Designing a nanobody against a BrnT family toxin

The target is a BrnT family toxin from Hyphomicrobiales. The site spans a face of its β-strands, neighboring loops and part of a helix. The structures here, and every reported gain, loss or tie, are computed estimates rather than measurements.

Target sequence: MGQNATCSWHDEKREIVFRSRGIDFADLEAFFCDSQAIVRLDDRRDYGEQRFNMLAREFGVVLNITFTPRAGRYHLISARIANRKEREIYAEAKR

Starting nanobody: QVQLQESGGGLVQAGGSLRLSCAGSGRISNFLYVAWFRQAPGKEREFVSSIFIGNNATVYRDSVKGRFTIARDNAANAVYLQMNSLKPEDTAVYYCAAQEQGSDTEYWGQGTQVTVSS

Co-folded model of the target and the binder:
């Protein structure tokens, strides 16, 4: 189990996502400060915990981040670069 | 120790409105999130809405989107759930829940009954 002040993650998953996508969970704290982030409920559940998908921008990129609040941190389940449809949703929902 | 308390429940006719409040002994600014859940008799508890304190992002289950609004009021140290266009299927006990940043503890209120009559 890895963590920083804002986020937590499983270290094996961090490694898999970094190798496959070049995204490091340890770098994602700033995305949770995006005041224009869009968060939606994910249908999937993790041991009764609600999962959420967030579209957020930082460092010039929009990510789709899957997380669940756990033990006072955002527990990171997955992260990927937002596709075109998601980037359009992010741009149009700003208000 | 943080304690949460709901208020604002009651009996209302279909199409009416209620405003639920979730207040705590701790500061709202210290929470990771505040969420509302509801449970009708014989059904599982279900997520209704949440607000994430760090970025003020709001989330709604699909069946309440456009009818319910979650918002925070730091001056009152509270989170509100404004429920409009209420339907009989919204009848349930409504609970607020929260986690503080960096804490293993999840706090729950005692619940407030919302009854929507046709």
């Amino acid at each position: 189990m890895g963590q920083n002040a804002t986020c937590s993650w499983h270290d094996e998953k961090r490694e898999i996502v970094f190798r496959s996508r070049g995204i490091d969970f340890a770098d994602l704290e700033a995305f949770f400060c995006d005041s224009q982030a869009i968060v939606r409920l994910d249908d999937r559940r993790d041991y009764g915990e609600q999962r959420f998908n967030m579209l957020a921008r930082e460092f010039g990129v929009v990510l789709n981040i899957t997380f669940t609040p756990r033990a006072g941190r955002y527990h990171l389940i997955s992260a990927r670069i937002a596709n075109r449809k998601e980037r359009e949703i992010y741009a149009e929902a700003k208000r | 120790q943080v304690q949460l308390q709901e208020s604002g429940g009651g009996l209302v006719q279909a199409g009416g409105s209620l405003r639920l409040s979730c207040a705590g002994s701790g500061r709202i600014s210290n929470f990771l999130y505040v969420a509302w859940f509801r449970q009708a008799p014989g059904k599982e508890r279900e997520f209704v809405s949440s607000i994430f304190i760090g970025n003020n992002a709001t989330v709604y289950r699909d069946s309440v989107k456009g009818r319910f609004t979650i918002a925070r009021d730091n001056a009152a140290n509270a989170v509100y759930l404004q429920m409009n266009s209420l339907k009989p299927e919204d009848t349930a006990v409504y609970y607020c829940a929260a986690q503080e940043q960096g804490s293993d503890t999840e706090y729950w209120g005692q619940g407030t009954q919302v009854t929507v009559s046709s």

Numbering is sequential along each chain, without an antibody scheme. Each step mutates the working design, the best so far, and is compared with it. Mutations are always in the binder.

Step 1. Y33→G removes a CDR1 ring resting on target P69, and G102→R replaces a CDR3 glycine whose backbone hydrogen-bonds to target G72. We'd expect far weaker binding than the working design's. No reliable pose emerges, and both are dropped. Lost packing or a crowded loop could be responsible.

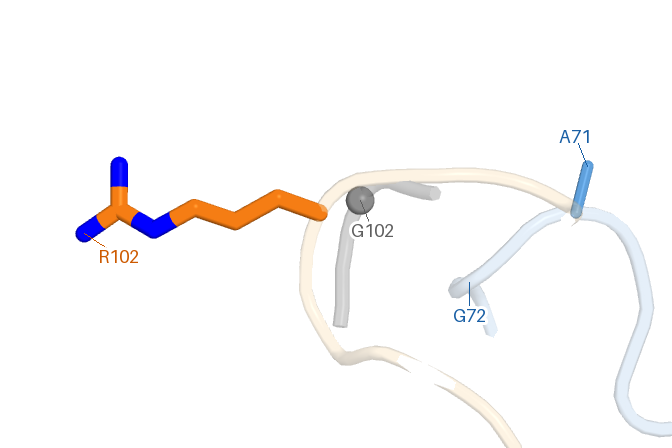
G102→R overlaid on the earlier pose near target A71 and G72, with the old side chain gray, the new one orange and target residues blue. Only one of the repeated predictions is pictured each time, with dashes for its possible hydrogen bonds; the description keeps to bonds found in a majority of the models.

Step 2. Y33→K alone changes the tyrosine on target P69. The binder is predicted to grip much more loosely, so Y33 stays. The complex cannot be placed with confidence. Aromatic rings stack well on proline, and a flexible, charged lysine is probably a poor substitute.

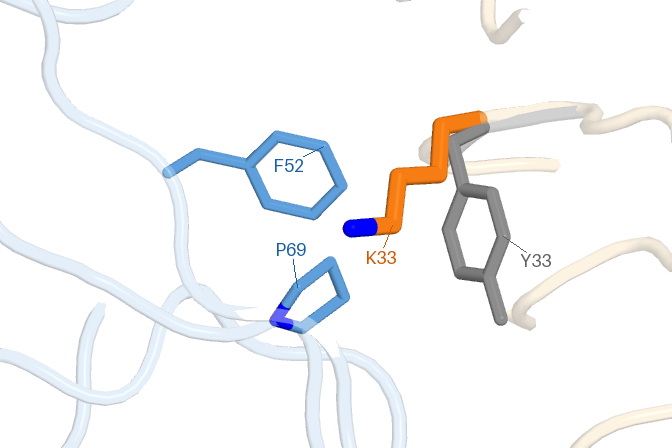
Y33→K overlaid on the earlier pose near target F52 and P69.

Step 3. In CDR2, F52→Y alters a ring lying against target F52, F67, P69 and Y74, while N55→D alters a residue grazing target F32 through S35, A37 and M54. The modelled complex appears far less stable, and neither is kept. It has no dependable pose. Burying either a hydroxyl or a charge could be costly.

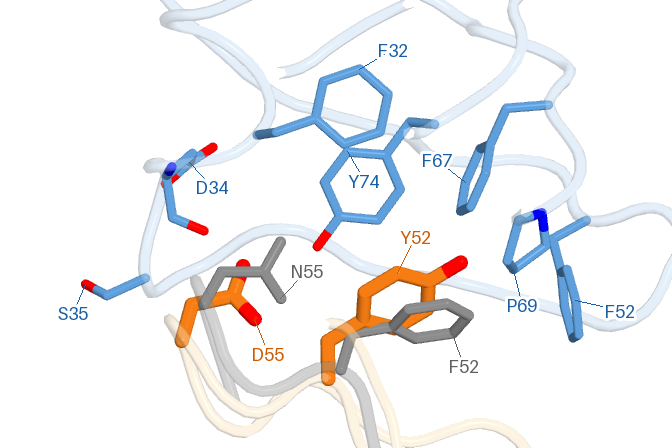
F52→Y and N55→D overlaid on the earlier pose near target F32, D34, F52 and Y74.

Step 4. E100→L and D104→A replace CDR3 acids that only brush target G72 and A71, respectively. Predicted engagement improves, and both enter the working design. The new residues still make little contact, though binder N55 now packs against target C33. Shedding charge near an uncharged stretch of loop may help, but the two mutations cannot be separated.

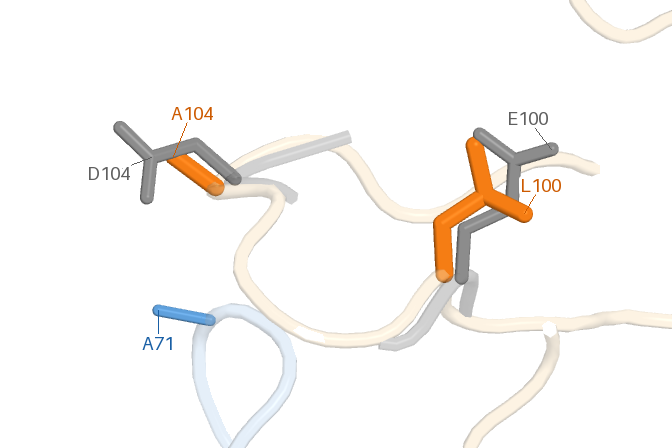
E100→L and D104→A, with target A71.

Step 5. G54→I, N56→D, A104→N and E106→A come together. G54 skims target F32, C33 and Y74, A104 skims target A71, and the other two have no lasting contact. We'd expect weaker binding, so the set is dropped. I54 packs against target F32 and Y74, and binder L32 gains a backbone hydrogen bond to Y74, but binder N55 loses its packing on target F32 and C33. The contacts do not identify a culprit.

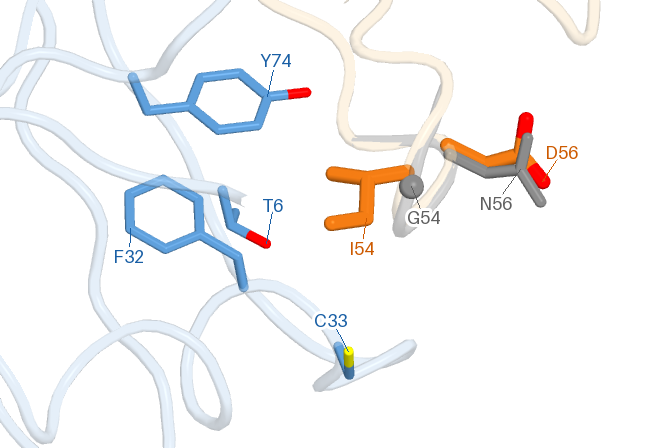
G54→I and N56→D near target F32, C33 and Y74.

Step 6. L32→P changes a CDR1 leucine nestled against target P69, G72, R73 and Y74, and Y33→F changes its neighbor on P69. The predicted grip is much looser, and both are discarded. No trustworthy pose results. Proline may distort the loop, although the missing tyrosine hydroxyl could also matter.

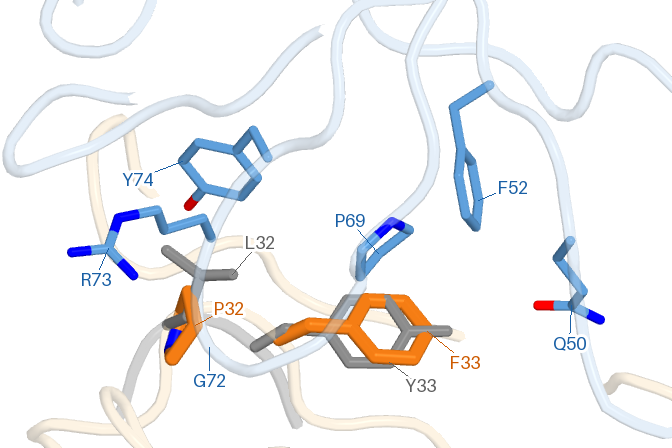
L32→P and Y33→F near target P69, G72, R73 and Y74.

Step 7. G54→I is tried alone, at the glycine skimming target F32, C33 and Y74. The modelled complex appears more stable, and I54 is carried forward. It packs against all three, and the backbone bond from binder L32 to target Y74 forms again. Binder N55 gives up packing on F32 and C33, while binder Q99 shifts its packing from target P69 to A71 and G72. Isoleucine probably fills a vacant hydrophobic space, which suggests that the setback in step 5 comes from its companions.

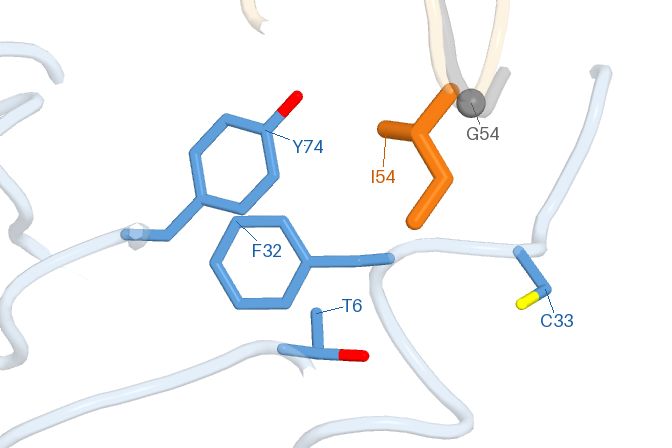
G54→I near target F32, C33 and Y74.

Step 8. F52→V shrinks the ring that now touches target V39, F52, F67, P69 and Y74. Computed engagement falls sharply, so phenylalanine stays. Valine reaches only Y74, and binder Q99 loses its packing on target A71. Hydrophobic character alone seems insufficient without the ring's breadth.

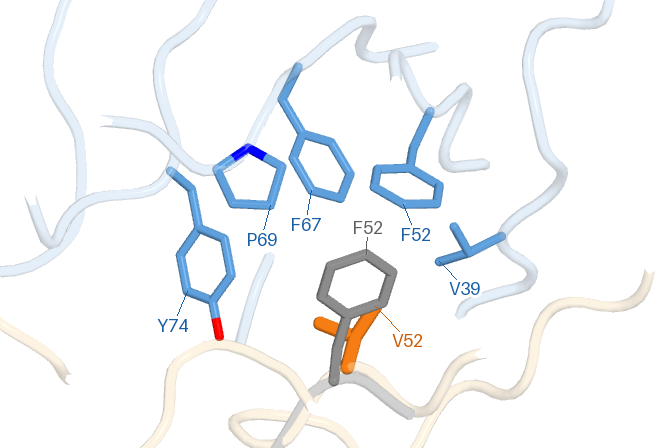
F52→V near target V39, F52, F67, P69 and Y74.

Step 9. N55→Q lengthens an amide that hydrogen-bonds to the backbone of target F32. We'd expect binding on par with the working design's, which stays unchanged. Glutamine keeps that bond, adds one to target Y74 and packs against target A37, while binder Q99 gains contact with target P69. However, binder I54 loses target F32 and Y74, and binder L32 loses its bond to Y74. The gains and losses may cancel.

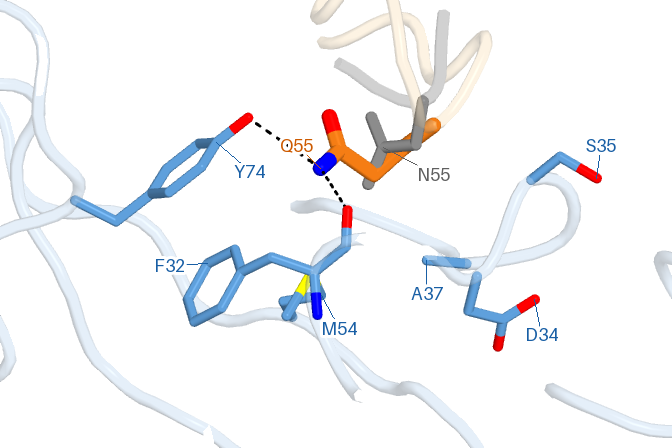
N55→Q near target F32, A37 and Y74.

Step 10. L32→R, S50→N, I54→L and Q101→M come together. L32 lies against target P69 and G72 through Y74, and I54 against target F32, C33 and Y74. S50 and Q101 only graze target F52 and G72, respectively. The binder is predicted to hold far more loosely, and none is kept. The pose is unresolved. Placing arginine beside target R73 is one plausible cause among several.

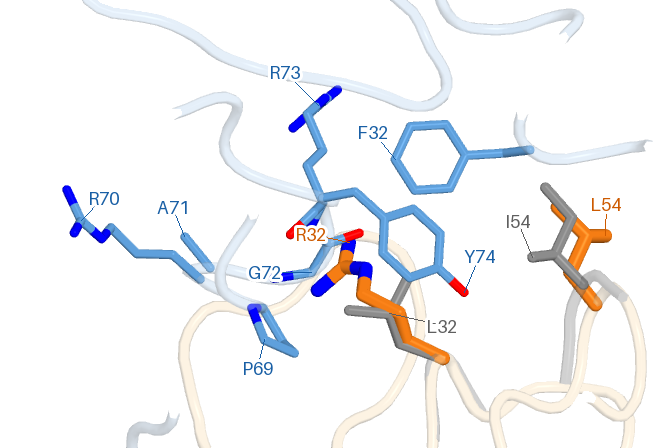
L32→R and I54→L overlaid on the earlier pose near target F32, P69, R73 and Y74.

Step 11. Q101→E changes a residue brushing target G72, and A104→N one now packed against target A71. The modelled complex appears much less stable, and both are dropped. The binder shifts: N104 meets target I38 and hydrogen-bonds to R40, E101 grazes target L41, and binder Q99 loses its packing on A71 and G72. As in step 4, this loop may do better with fewer polar groups.

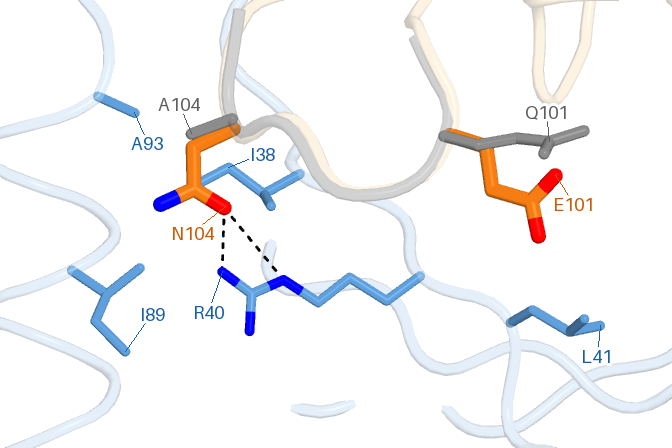
A104→N and Q101→E, with the old binder overlaid on the new pose, near target I38, R40 and L41.

Step 12. L32→F enlarges the leucine against target P69 and G72 through Y74, and N55→R replaces the amide bonded to target F32. Predicted engagement is greatly reduced, so neither is retained. Phenylalanine keeps the packing partners but loses the backbone bond to Y74. Arginine bonds to and packs against target F32, while binder I54 loses F32 and Y74. Similar losses are harmless overall in step 9, so the contacts leave the size of this drop unexplained.

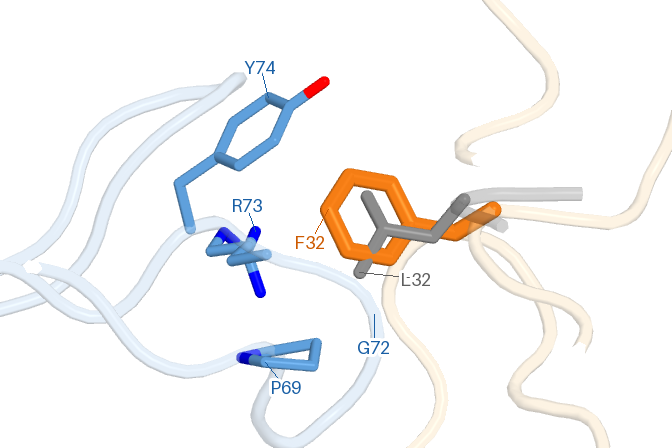
L32→F near target P69, G72, R73 and Y74.

Step 13. A57→G removes a CDR2 methyl group resting on target V39. We'd expect much weaker binding, so A57 stays. Glycine only grazes target V39 and R95. The likely costs are a lost hydrophobic contact and a floppier backbone.

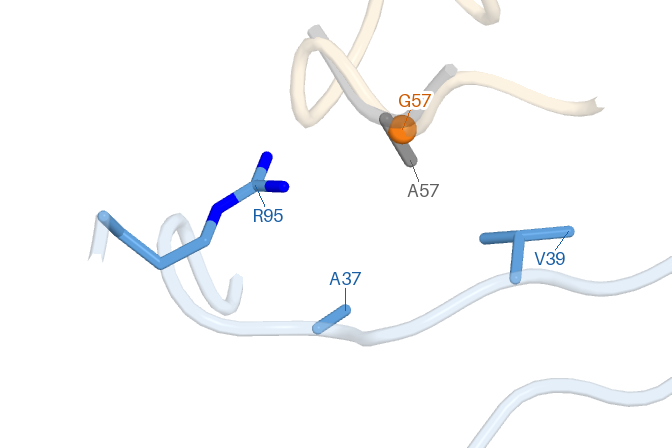
A57→G near target A37, V39 and R95.

Step 14. S50→V changes the serine grazing target F52, and G102→N the glycine bonded to target G72. The predicted grip is about as tight as before, and the working design stands. V50 packs against target F52, but binder F47 loses that contact, perhaps an even trade. N102 keeps the backbone bond and adds a hydrogen bond to target R73, so glycine seems dispensable here.

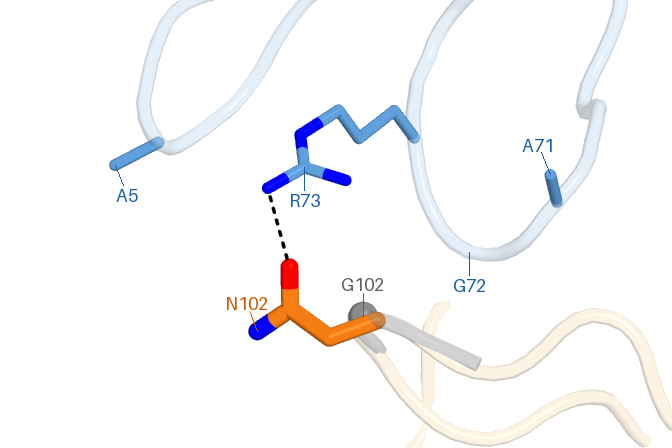
G102→N near target A71, G72 and R73.

Step 15. N30→S, N55→Q, Q99→E and E106→T come together. N30 and E106 have no steady partner, N55 bonds to target F32, and Q99 packs against target A71 and G72, bonding to the G72 backbone. The modelled complex appears more stable, and all four are adopted. Q55 repeats its step 9 contacts, and E99 bonds to the backbones of both A71 and G72. Binder L32 loses its bond to target Y74, binder F52 its packing there, and binder I54 its contact with target F32. Since N55→Q alone is neutral, the gain probably needs another mutation, possibly Q99→E, whose carboxylate suits backbone NH groups.

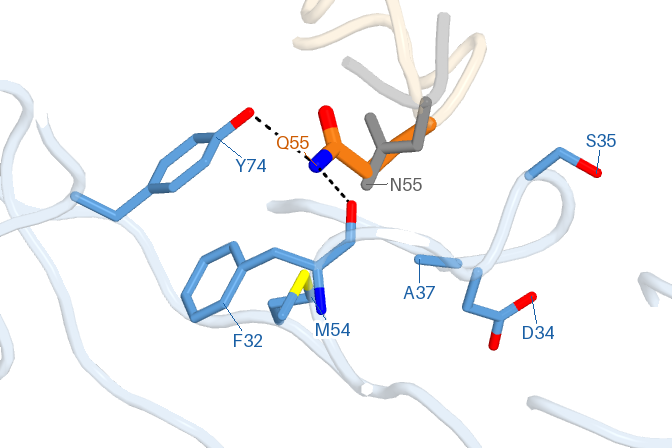
N55→Q near target F32, A37 and Y74.

Step 16. Q55→L replaces the glutamine that bonds to target F32 and Y74 and packs against A37. Computed engagement drops steeply, so Q55 stays. Leucine packs against target F32, A37 and M54 but makes neither hydrogen bond. Binder L32 loses target P69, binder I54 loses target C33, and binder D62 nears the like-charged target D43. Extra packing apparently cannot replace the amide's bonds.

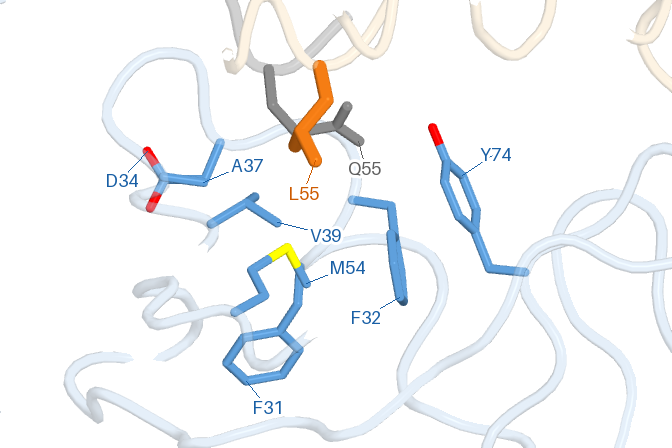
Q55→L near target F32, A37, M54 and Y74.

The best design overall comes from step 15 and carries N30→S, G54→I, N55→Q, Q99→E, E100→L, D104→A and E106→T. It has a confidently modelled interface and is predicted to bind far better than the start.

Final nanobody: QVQLQESGGGLVQAGGSLRLSCAGSGRISSFLYVAWFRQAPGKEREFVSSIFIIQNATVYRDSVKGRFTIARDNAANAVYLQMNSLKPEDTAVYYCAAELQGSATTYWGQGTQVTVSS

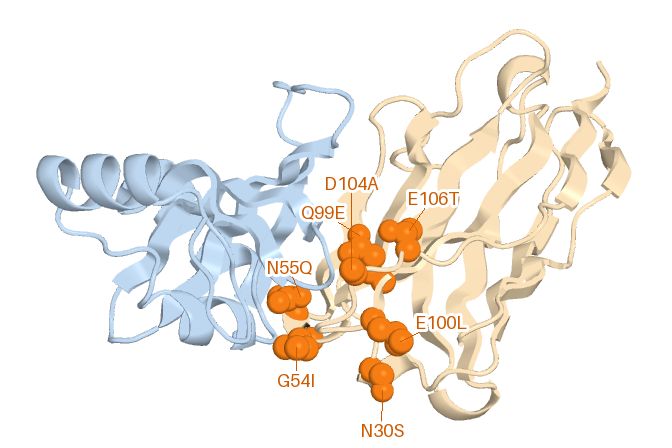
The final complex, with the target pale blue, the binder pale orange and side chains that differ from the start as orange spheres.

The predictions favor a hydrophobic core: binder F52 spread over target V39, F52, F67 and P69, flanked by binder L32 and Y33 at P69 and binder A57 at V39. Binder F47 and V59 extend this patch to target L41, though neither is varied. Beside the target helix, isoleucine is favored over glycine at binder position 54, and an amide at 55.

In CDR3, the favored arrangement hydrogen-bonds to the backbone of the target A71–G72 turn through binder E99 and the backbones of binder 102 and 103. Nonpolar residues at 100 and 104 are favored as a pair.

The clearest changes to avoid are lysine at binder 33, valine at 52, glycine at 57 and leucine at 55. Replacing binder L32 or adding asparagine at 104 also fares poorly in the predictions, though each is tried only alongside other mutations.